Mutations in a nanobody designed against a Chryseobacterium lipocalin-like protein

Target, a lipocalin-like domain-containing protein from Chryseobacterium: MKKLLFTVFTVLSFIGCSNHDDENTQTTSNPVTTQYFHPPTWIQGKWQKDGTSLYKFTNDDFYTIAGSIETSYKSILQQGASLGATSSVPETISETVYEFTIKSGSTNAEYKFKKINSTKIEWVNYPYASTVGAFYLTKQ

Starting nanobody, numbered sequentially along its chain: QVQLVETGGGLVQPGGSLRLSCTASGFDVSKQIMTWYRQAPGKQRELVAVIEPIFGVKNYTDSVRGRFTISRDNTKNMVYLQMNSLKPEDTAVYYCNVYGSPSWGQGTQVTVSS

The predicted pose of the binder on its target:
Amino acid sequence: MKKLLFTVFTVLSFIGCSNHDDENTQTTSNPVTTQYFHPPTWIQGKWQKDGTSLYKFTNDDFYTIAGSIETSYKSILQQGASLGATSSVPETISETVYEFTIKSGSTNAEYKFKKINSTKIEWVNYPYASTVGAFYLTKQ
Amino acid sequence: QVQLVETGGGLVQPGGSLRLSCTASGFDVSKQIMTWYRQAPGKQRELVAVIEPIFGVKNYTDSVRGRFTISRDNTKNMVYLQMNSLKPEDTAVYYCNVYGSPSWGQGTQVTVSS
């Protein structure tokens, strides 16, 4: 069974493109600047909280995970770009910090992770950390 | 702190429709991965639908794709599950949750029977 990667255009169907899969446009080739995510090696892999997978990073992608459902943000941003949307993912990368912001239209989603050790990271800006304490993830 | 209250279940004939509602308090549904699960008698709880927070992208298990629709209303802090073309195998207690939370509400019973 193929992964439930949702790449249909439900996200952008209201942007006024009436053509199905714009067959007439030249492909603007994806220039080097369209690789959105550059996760450092230490964060690559699947990360869980108490046996529940939440996030996955690859060498060029960020995913949210819910059970068997994985949502690729590279795929969402690439599909948006092919329909004319402008997006960016400014990143801060070090040996101990990976921070990025997904910017697309009015969306401005910030994520910050800190390396604790080879199998443990902190989701530093977990929305309720000030209420319930630090949020740690462990590698699967 | 986090509370989730599911409503809208009931008895319905095969082919019918129901809309489930989830009222959330103690957190903002627009900032969380929101899910619907179901648990049939004698079975483990299974994921049914998810809506991710960044773009509101929706996803479903194969058994409900095309029949069920998850949605959210950020101003009311609510999540919904529209269930169409219901089948007897959809009979279960339905739960909404923040993905990864160990805390579960009471759920709402959906029974599909002629």

All structures and changes in binding described here were computational predictions, not laboratory measurements.

In round 1, D28I in CDR1 was predicted to be neutral, and the starting design remained the reference. Both aspartate and isoleucine made a backbone hydrogen bond to target Y128, which probably made the side chain unimportant.

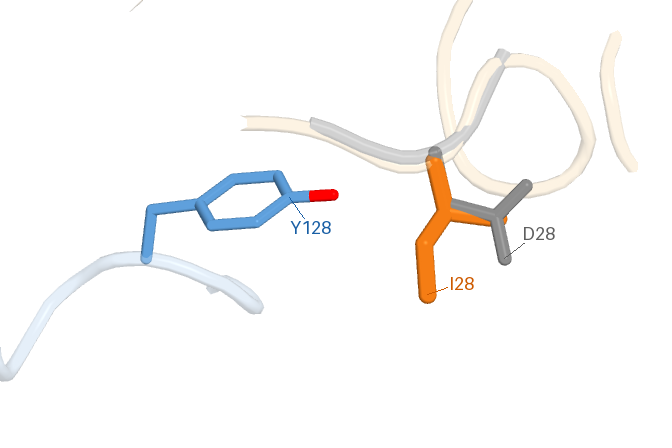
D28I beside target Y128, with the old side chain in gray, the new one in orange and the target in blue. Dashes in these pictures mark polar contacts in a single prediction; the description keeps to bonds found in a majority of the models.

Round 2 introduced V57A/Y99F, which ranked far better and became the reference. In CDR3, tyrosine had hydrogen-bonded to the backbone of target S53 and G67. Phenylalanine, lacking the hydroxyl, lay against the hydrophobic target residues L54, Y55 and W123 in a shifted pose. In CDR2, residue 57 exchanged target F6 for V8 and I76. Binder E52 gained a hydrogen bond to target T71, while binder F27 and D28 left target Y128. Better nonpolar packing was a plausible cause, although this round did not separate the two mutations.

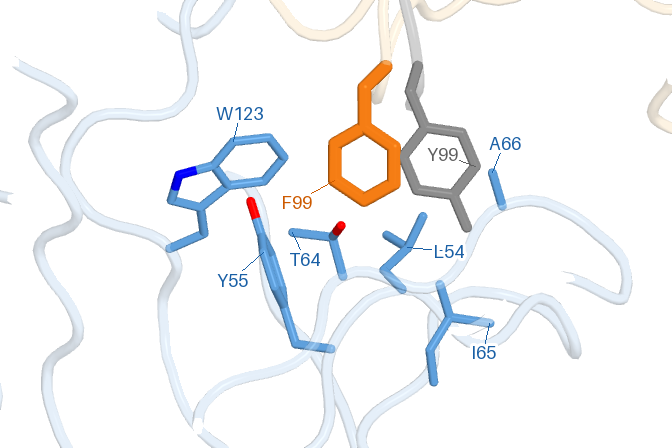
Y99F near target L54, Y55 and W123, with the old binder superimposed on the new pose.

N59S, in round 3, scored far below the reference and was discarded. Either side chain at this CDR2 position touched target I69, but binder I54 lost target I76 and binder P102 lost target V132. The local contacts did not explain so large an effect.

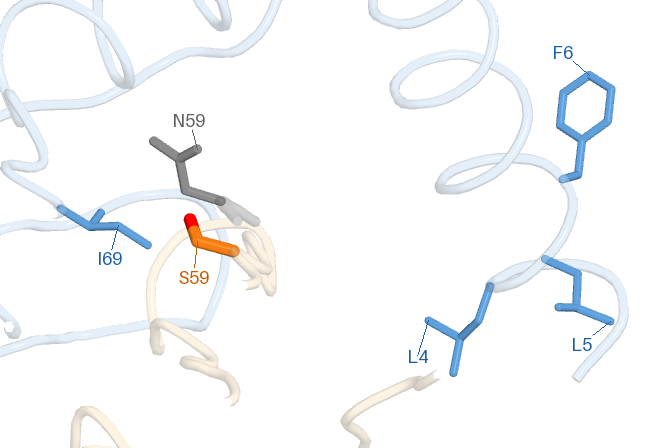
N59S with target L4, L5, F6 and I69.

Round 4 tested V50H/F55Y in CDR2, a large predicted loss that was not kept. Histidine contacted target A66 instead of I69. The new tyrosine retained the phenylalanine's neighbors and added hydrogen bonds to target S87 and S104. However, the pose moved, separating binder L47 from target I69 and binder F99 from target W123. The added polar groups may have cost more in hydrophobic packing than they returned, though neither mutation could be blamed alone.

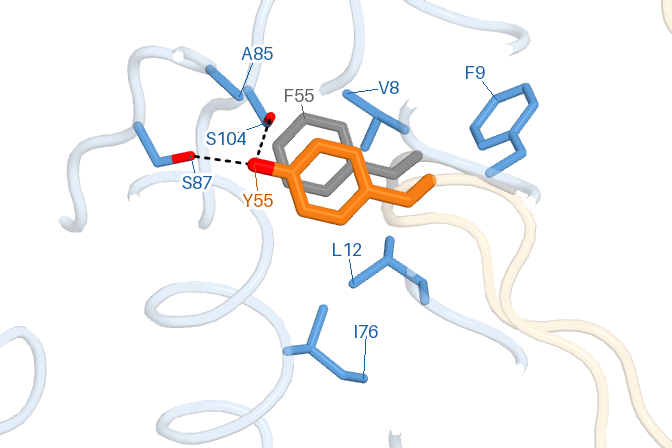
F55Y among target F9, I76, A85, S87 and S104.

In round 5, G56E/N59F in CDR2 ranked worse and was dropped. Residue 56 had no stable target contact before or after. Phenylalanine reached target L4, F6 and T71 in place of the asparagine's contact with I69, while CDR3 lost interactions with target W123, Y126 and Y128. Those distant losses may have outweighed the new packing.

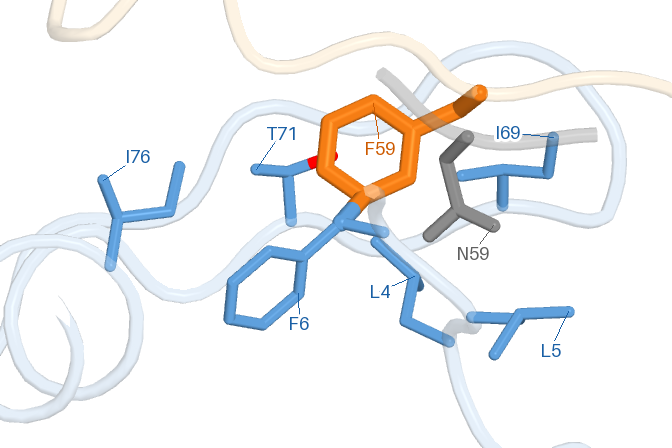
N59F with target L4, F6, I69 and T71.

Round 6 made the reversion F99Y, which scored far below the reference, so phenylalanine stayed. The pose shifted as tyrosine hydrogen-bonded to the backbone of target S53 and I65 and gave up target Y55 and W123. Binder G100 and P102 also lost contacts. This isolated the importance of position 99 in round 2 and suggested that one hydroxyl could draw CDR3 into a less favorable arrangement.

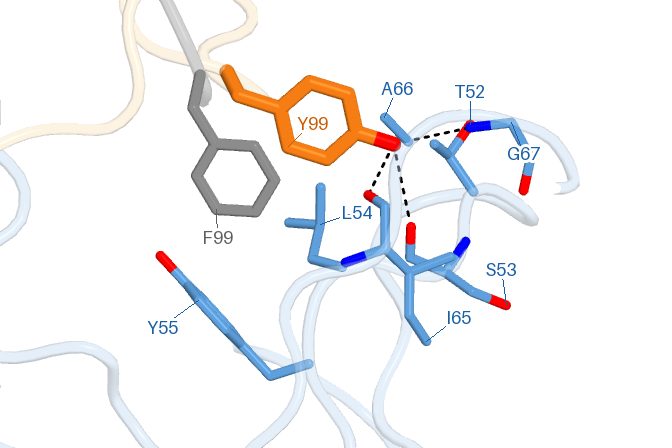
F99Y with target S53, L54, Y55 and I65.

F55T, in round 7, was predicted to be strongly deleterious and was rejected. Phenylalanine had covered the target's helical residues I76, L77 and G80, along with A85 and S104. With threonine, the binder could not be placed reliably. A short, polar side chain was probably unable to fill this largely nonpolar site.

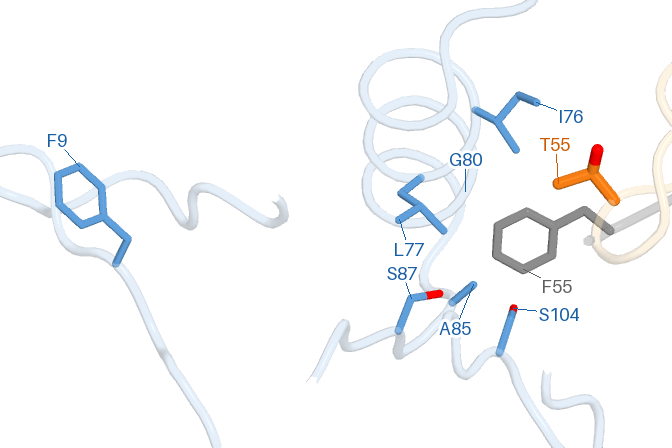
F55T with target I76, L77, G80, A85 and S104.

Round 8 combined I54H/N59F, ranked far worse and left the reference unchanged. Binder I54 had rested against target Y73, I76, I102 and T107, and binder N59 against target I69; the mutant's pose was too uncertain to assign contacts. Histidine may have suited the hydrophobic site poorly, but N59F had also been part of the loss in round 5.

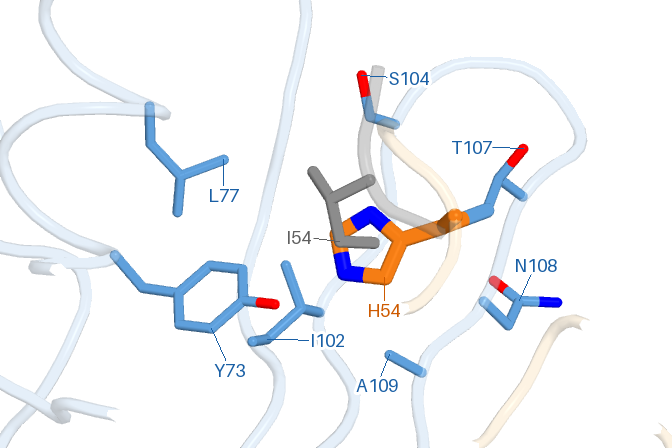
I54H with target Y73, L77, I102 and T107.

In round 9, I33A in CDR1 gave a predicted loss and was set aside. Isoleucine had packed against T64 on a target strand, whereas alanine made no consistent contact, presumably because its methyl group could not span the gap.

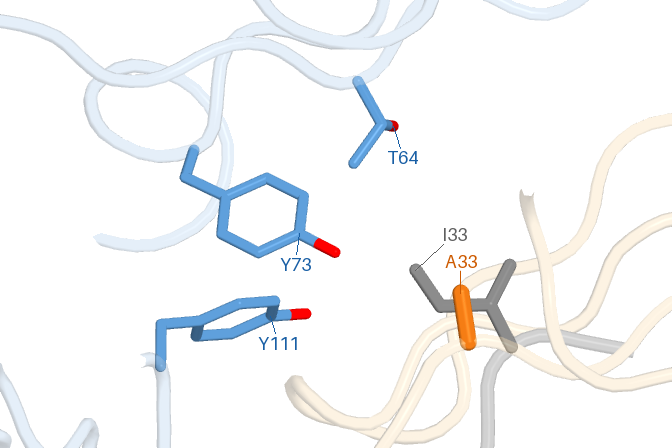
I33A with target T64, Y73 and Y111.

E52D/I54P, in round 10, scored far below the reference and was not retained. Glutamate had hydrogen-bonded to target T64, T71 and Y73, but the shorter aspartate only grazed the surface. Proline kept target Y73 and I102 while losing I76 and T107. The binder also shifted, and CDR3 lost contacts with target W123, Y126 and Y128. Reduced reach, a constrained CDR2 backbone or both could have been responsible.

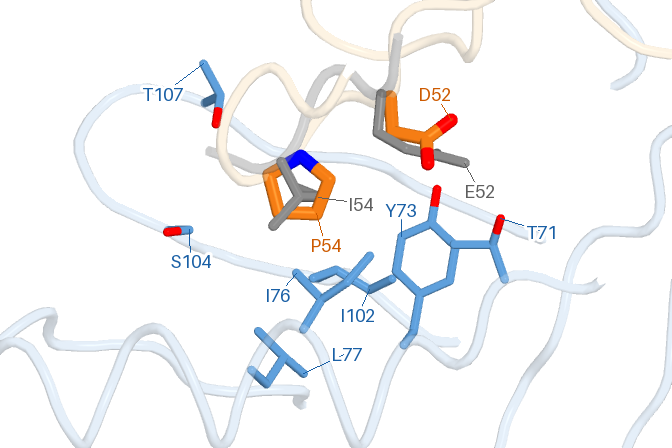
E52D/I54P with target T71, Y73, I76 and I102.

Round 11 introduced S101Y in CDR3, a predicted gain that was carried forward. Like serine, tyrosine contacted Y128 in a target loop. Binder Q32 gained a hydrogen bond to that same residue, while binder P102 lost its contact with it. The aromatic ring probably offered target Y128 a broader packing surface.

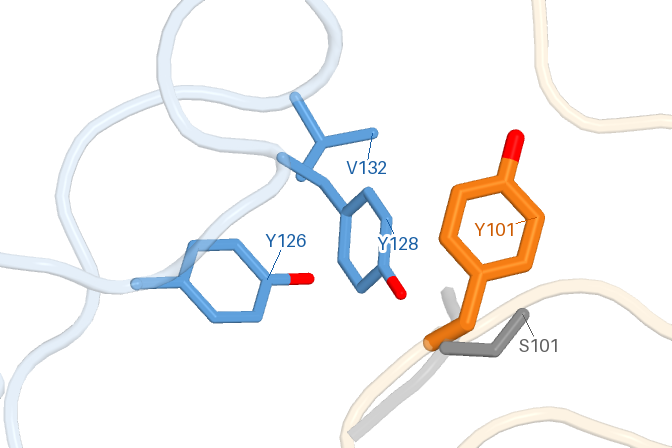
S101Y with target Y126, Y128 and V132.

In round 12, P53E in CDR2 scored above the reference and replaced it. Proline had made only marginal contact with target Y73 and T107. Glutamate hydrogen-bonded to target Y73 and Y111 and packed against Y73 and A109, although binder I54 lost target T107. Tyrosine hydroxyls are good donors for a carboxylate, which likely explained the improvement.

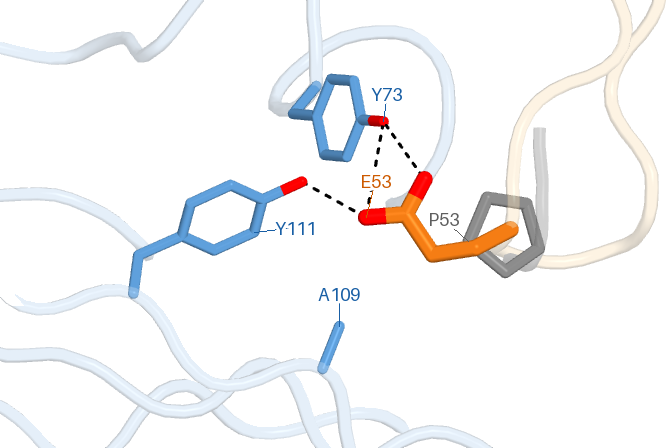
P53E with target Y73, A109 and Y111.

Round 13 tested E52M/P102V, which ranked about level with the reference and was not adopted. Methionine gave up the hydrogen bonds to target T64, T71 and Y73 but packed against T71, Y73 and I76. Valine lost the proline's contact with target V132 and only brushed Y126 and F135. The glutamate's hydrogen bonds thus appeared dispensable, perhaps because packing compensated.

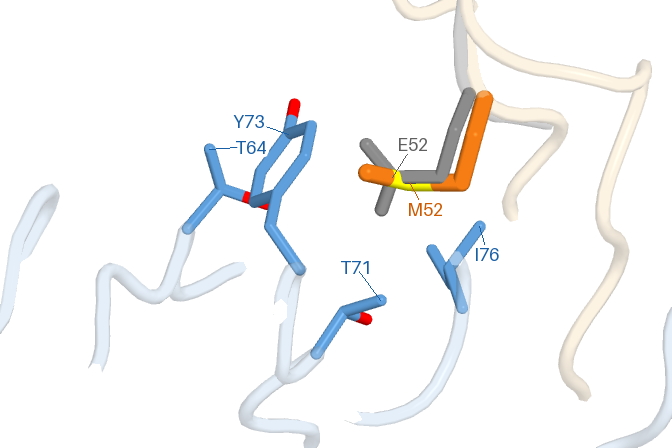
E52M with target T64, T71, Y73 and I76.

F55M/G100W, in round 14, was predicted to be neutral, and the reference stood. Methionine kept target I76, A85 and S104, lost L77 and G80, and added a backbone hydrogen bond to T107. Tryptophan preserved the glycine's backbone bond to target Y126 and reached target K49, T52, L54 and F135, while binder Y37 lost its bond to target G67. Either both mutations were tolerated or their effects canceled.

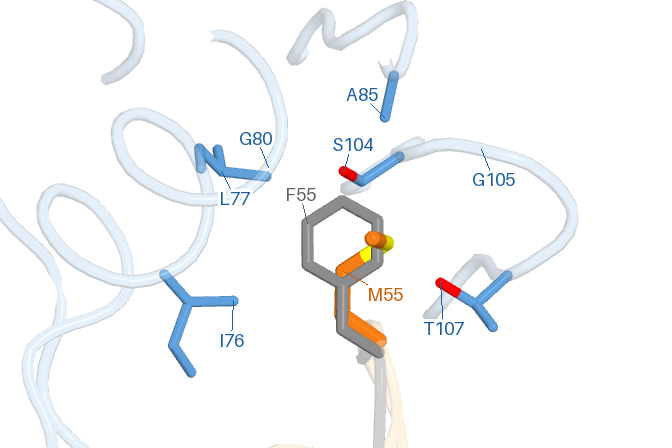
F55M with target I76, A85, S104 and T107.

In round 15, F99R scored about the same as the reference and was not carried forward. Arginine gave up packing against target Y55, T64 and I65, retained L54 and W123, and hydrogen-bonded to the backbone of L54 and I65. Polarity was therefore tolerated here. Phenylalanine and arginine both reached target W123 whereas tyrosine did not, suggesting that this contact, or the pose allowing it, mattered more.

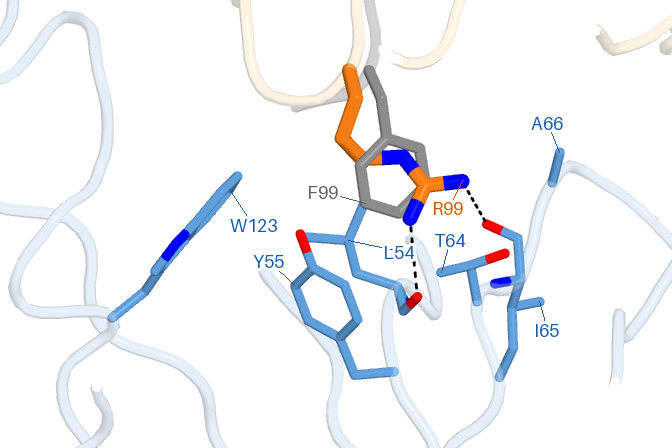
F99R with target L54, Y55, I65 and W123.

Round 16 introduced E52N/K58T in CDR2, which was predicted to be beneficial and became the reference. Asparagine kept the hydrogen bond to target Y73, lost those to T64 and T71, and gained packing against I76. Residue 58 stayed peripheral, skimming target F6 instead of L5 and T7, and binder F55 gained target F9. Removing a negative charge beside binder E53 may have helped, but the mutations were not tested separately.

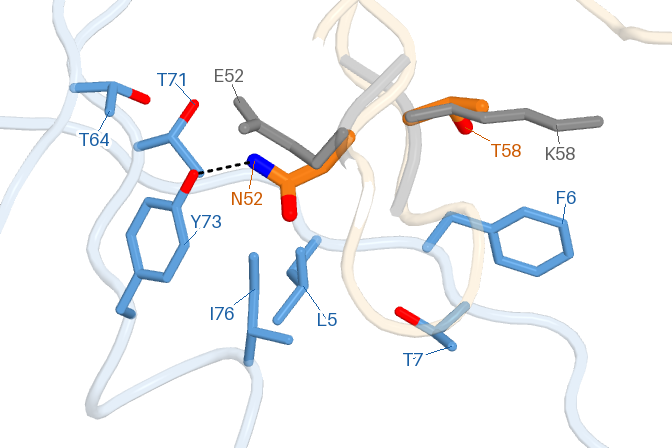
E52N/K58T with target F6, T64, T71, Y73 and I76.

The best design carried E52N/P53E/V57A/K58T/Y99F/S101Y, ranked far better than the starting nanobody and had a confidently predicted interface.

Final sequence: QVQLVETGGGLVQPGGSLRLSCTASGFDVSKQIMTWYRQAPGKQRELVAVINEIFGATNYTDSVRGRFTISRDNTKNMVYLQMNSLKPEDTAVYYCNVFGYPSWGQGTQVTVSS

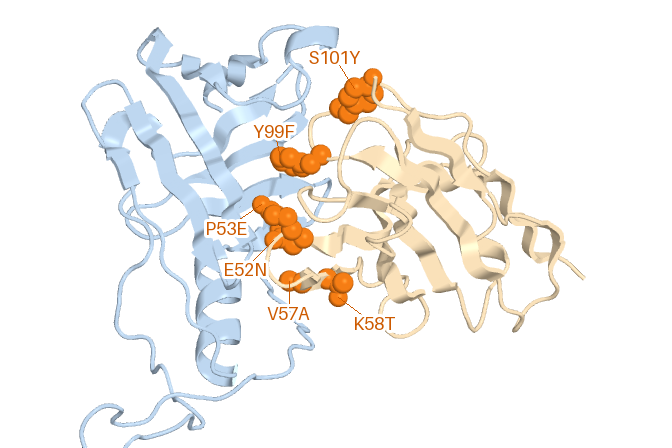
The final complex, with the target in pale blue, the binder in pale orange and the side chains that differ from the start as orange spheres.

Overall, the predictions favored a binder that engaged this target through both CDR2 and CDR3. In CDR2, they favored hydrophobic bulk, with I54 against target Y73, I76 and I102 and F55 over target I76, L77 and G80, beside a glutamate at 53 accepting hydrogen bonds from target Y73 and Y111. Within paired mutations, methionine was tolerated at 55, and methionine or asparagine could replace glutamate at 52. In CDR3, they favored phenylalanine or arginine at 99 reaching target L54 and W123, a backbone hydrogen bond from 100 to target Y126, and tyrosine at 101 against target Y128. Binder I33 and N59, facing target T64 and I69 respectively, were best left in place.

The predictions disfavored tyrosine at binder position 99 and the smaller side chains of I33A, F55T and N59S. They also disfavored V50H/F55Y, G56E/N59F, I54H/N59F and E52D/I54P, although only as pairs. New hydrogen bonds accompanied a predicted gain when the surrounding packing largely survived, and did not rescue designs in which CDR3 lost contact with target W123.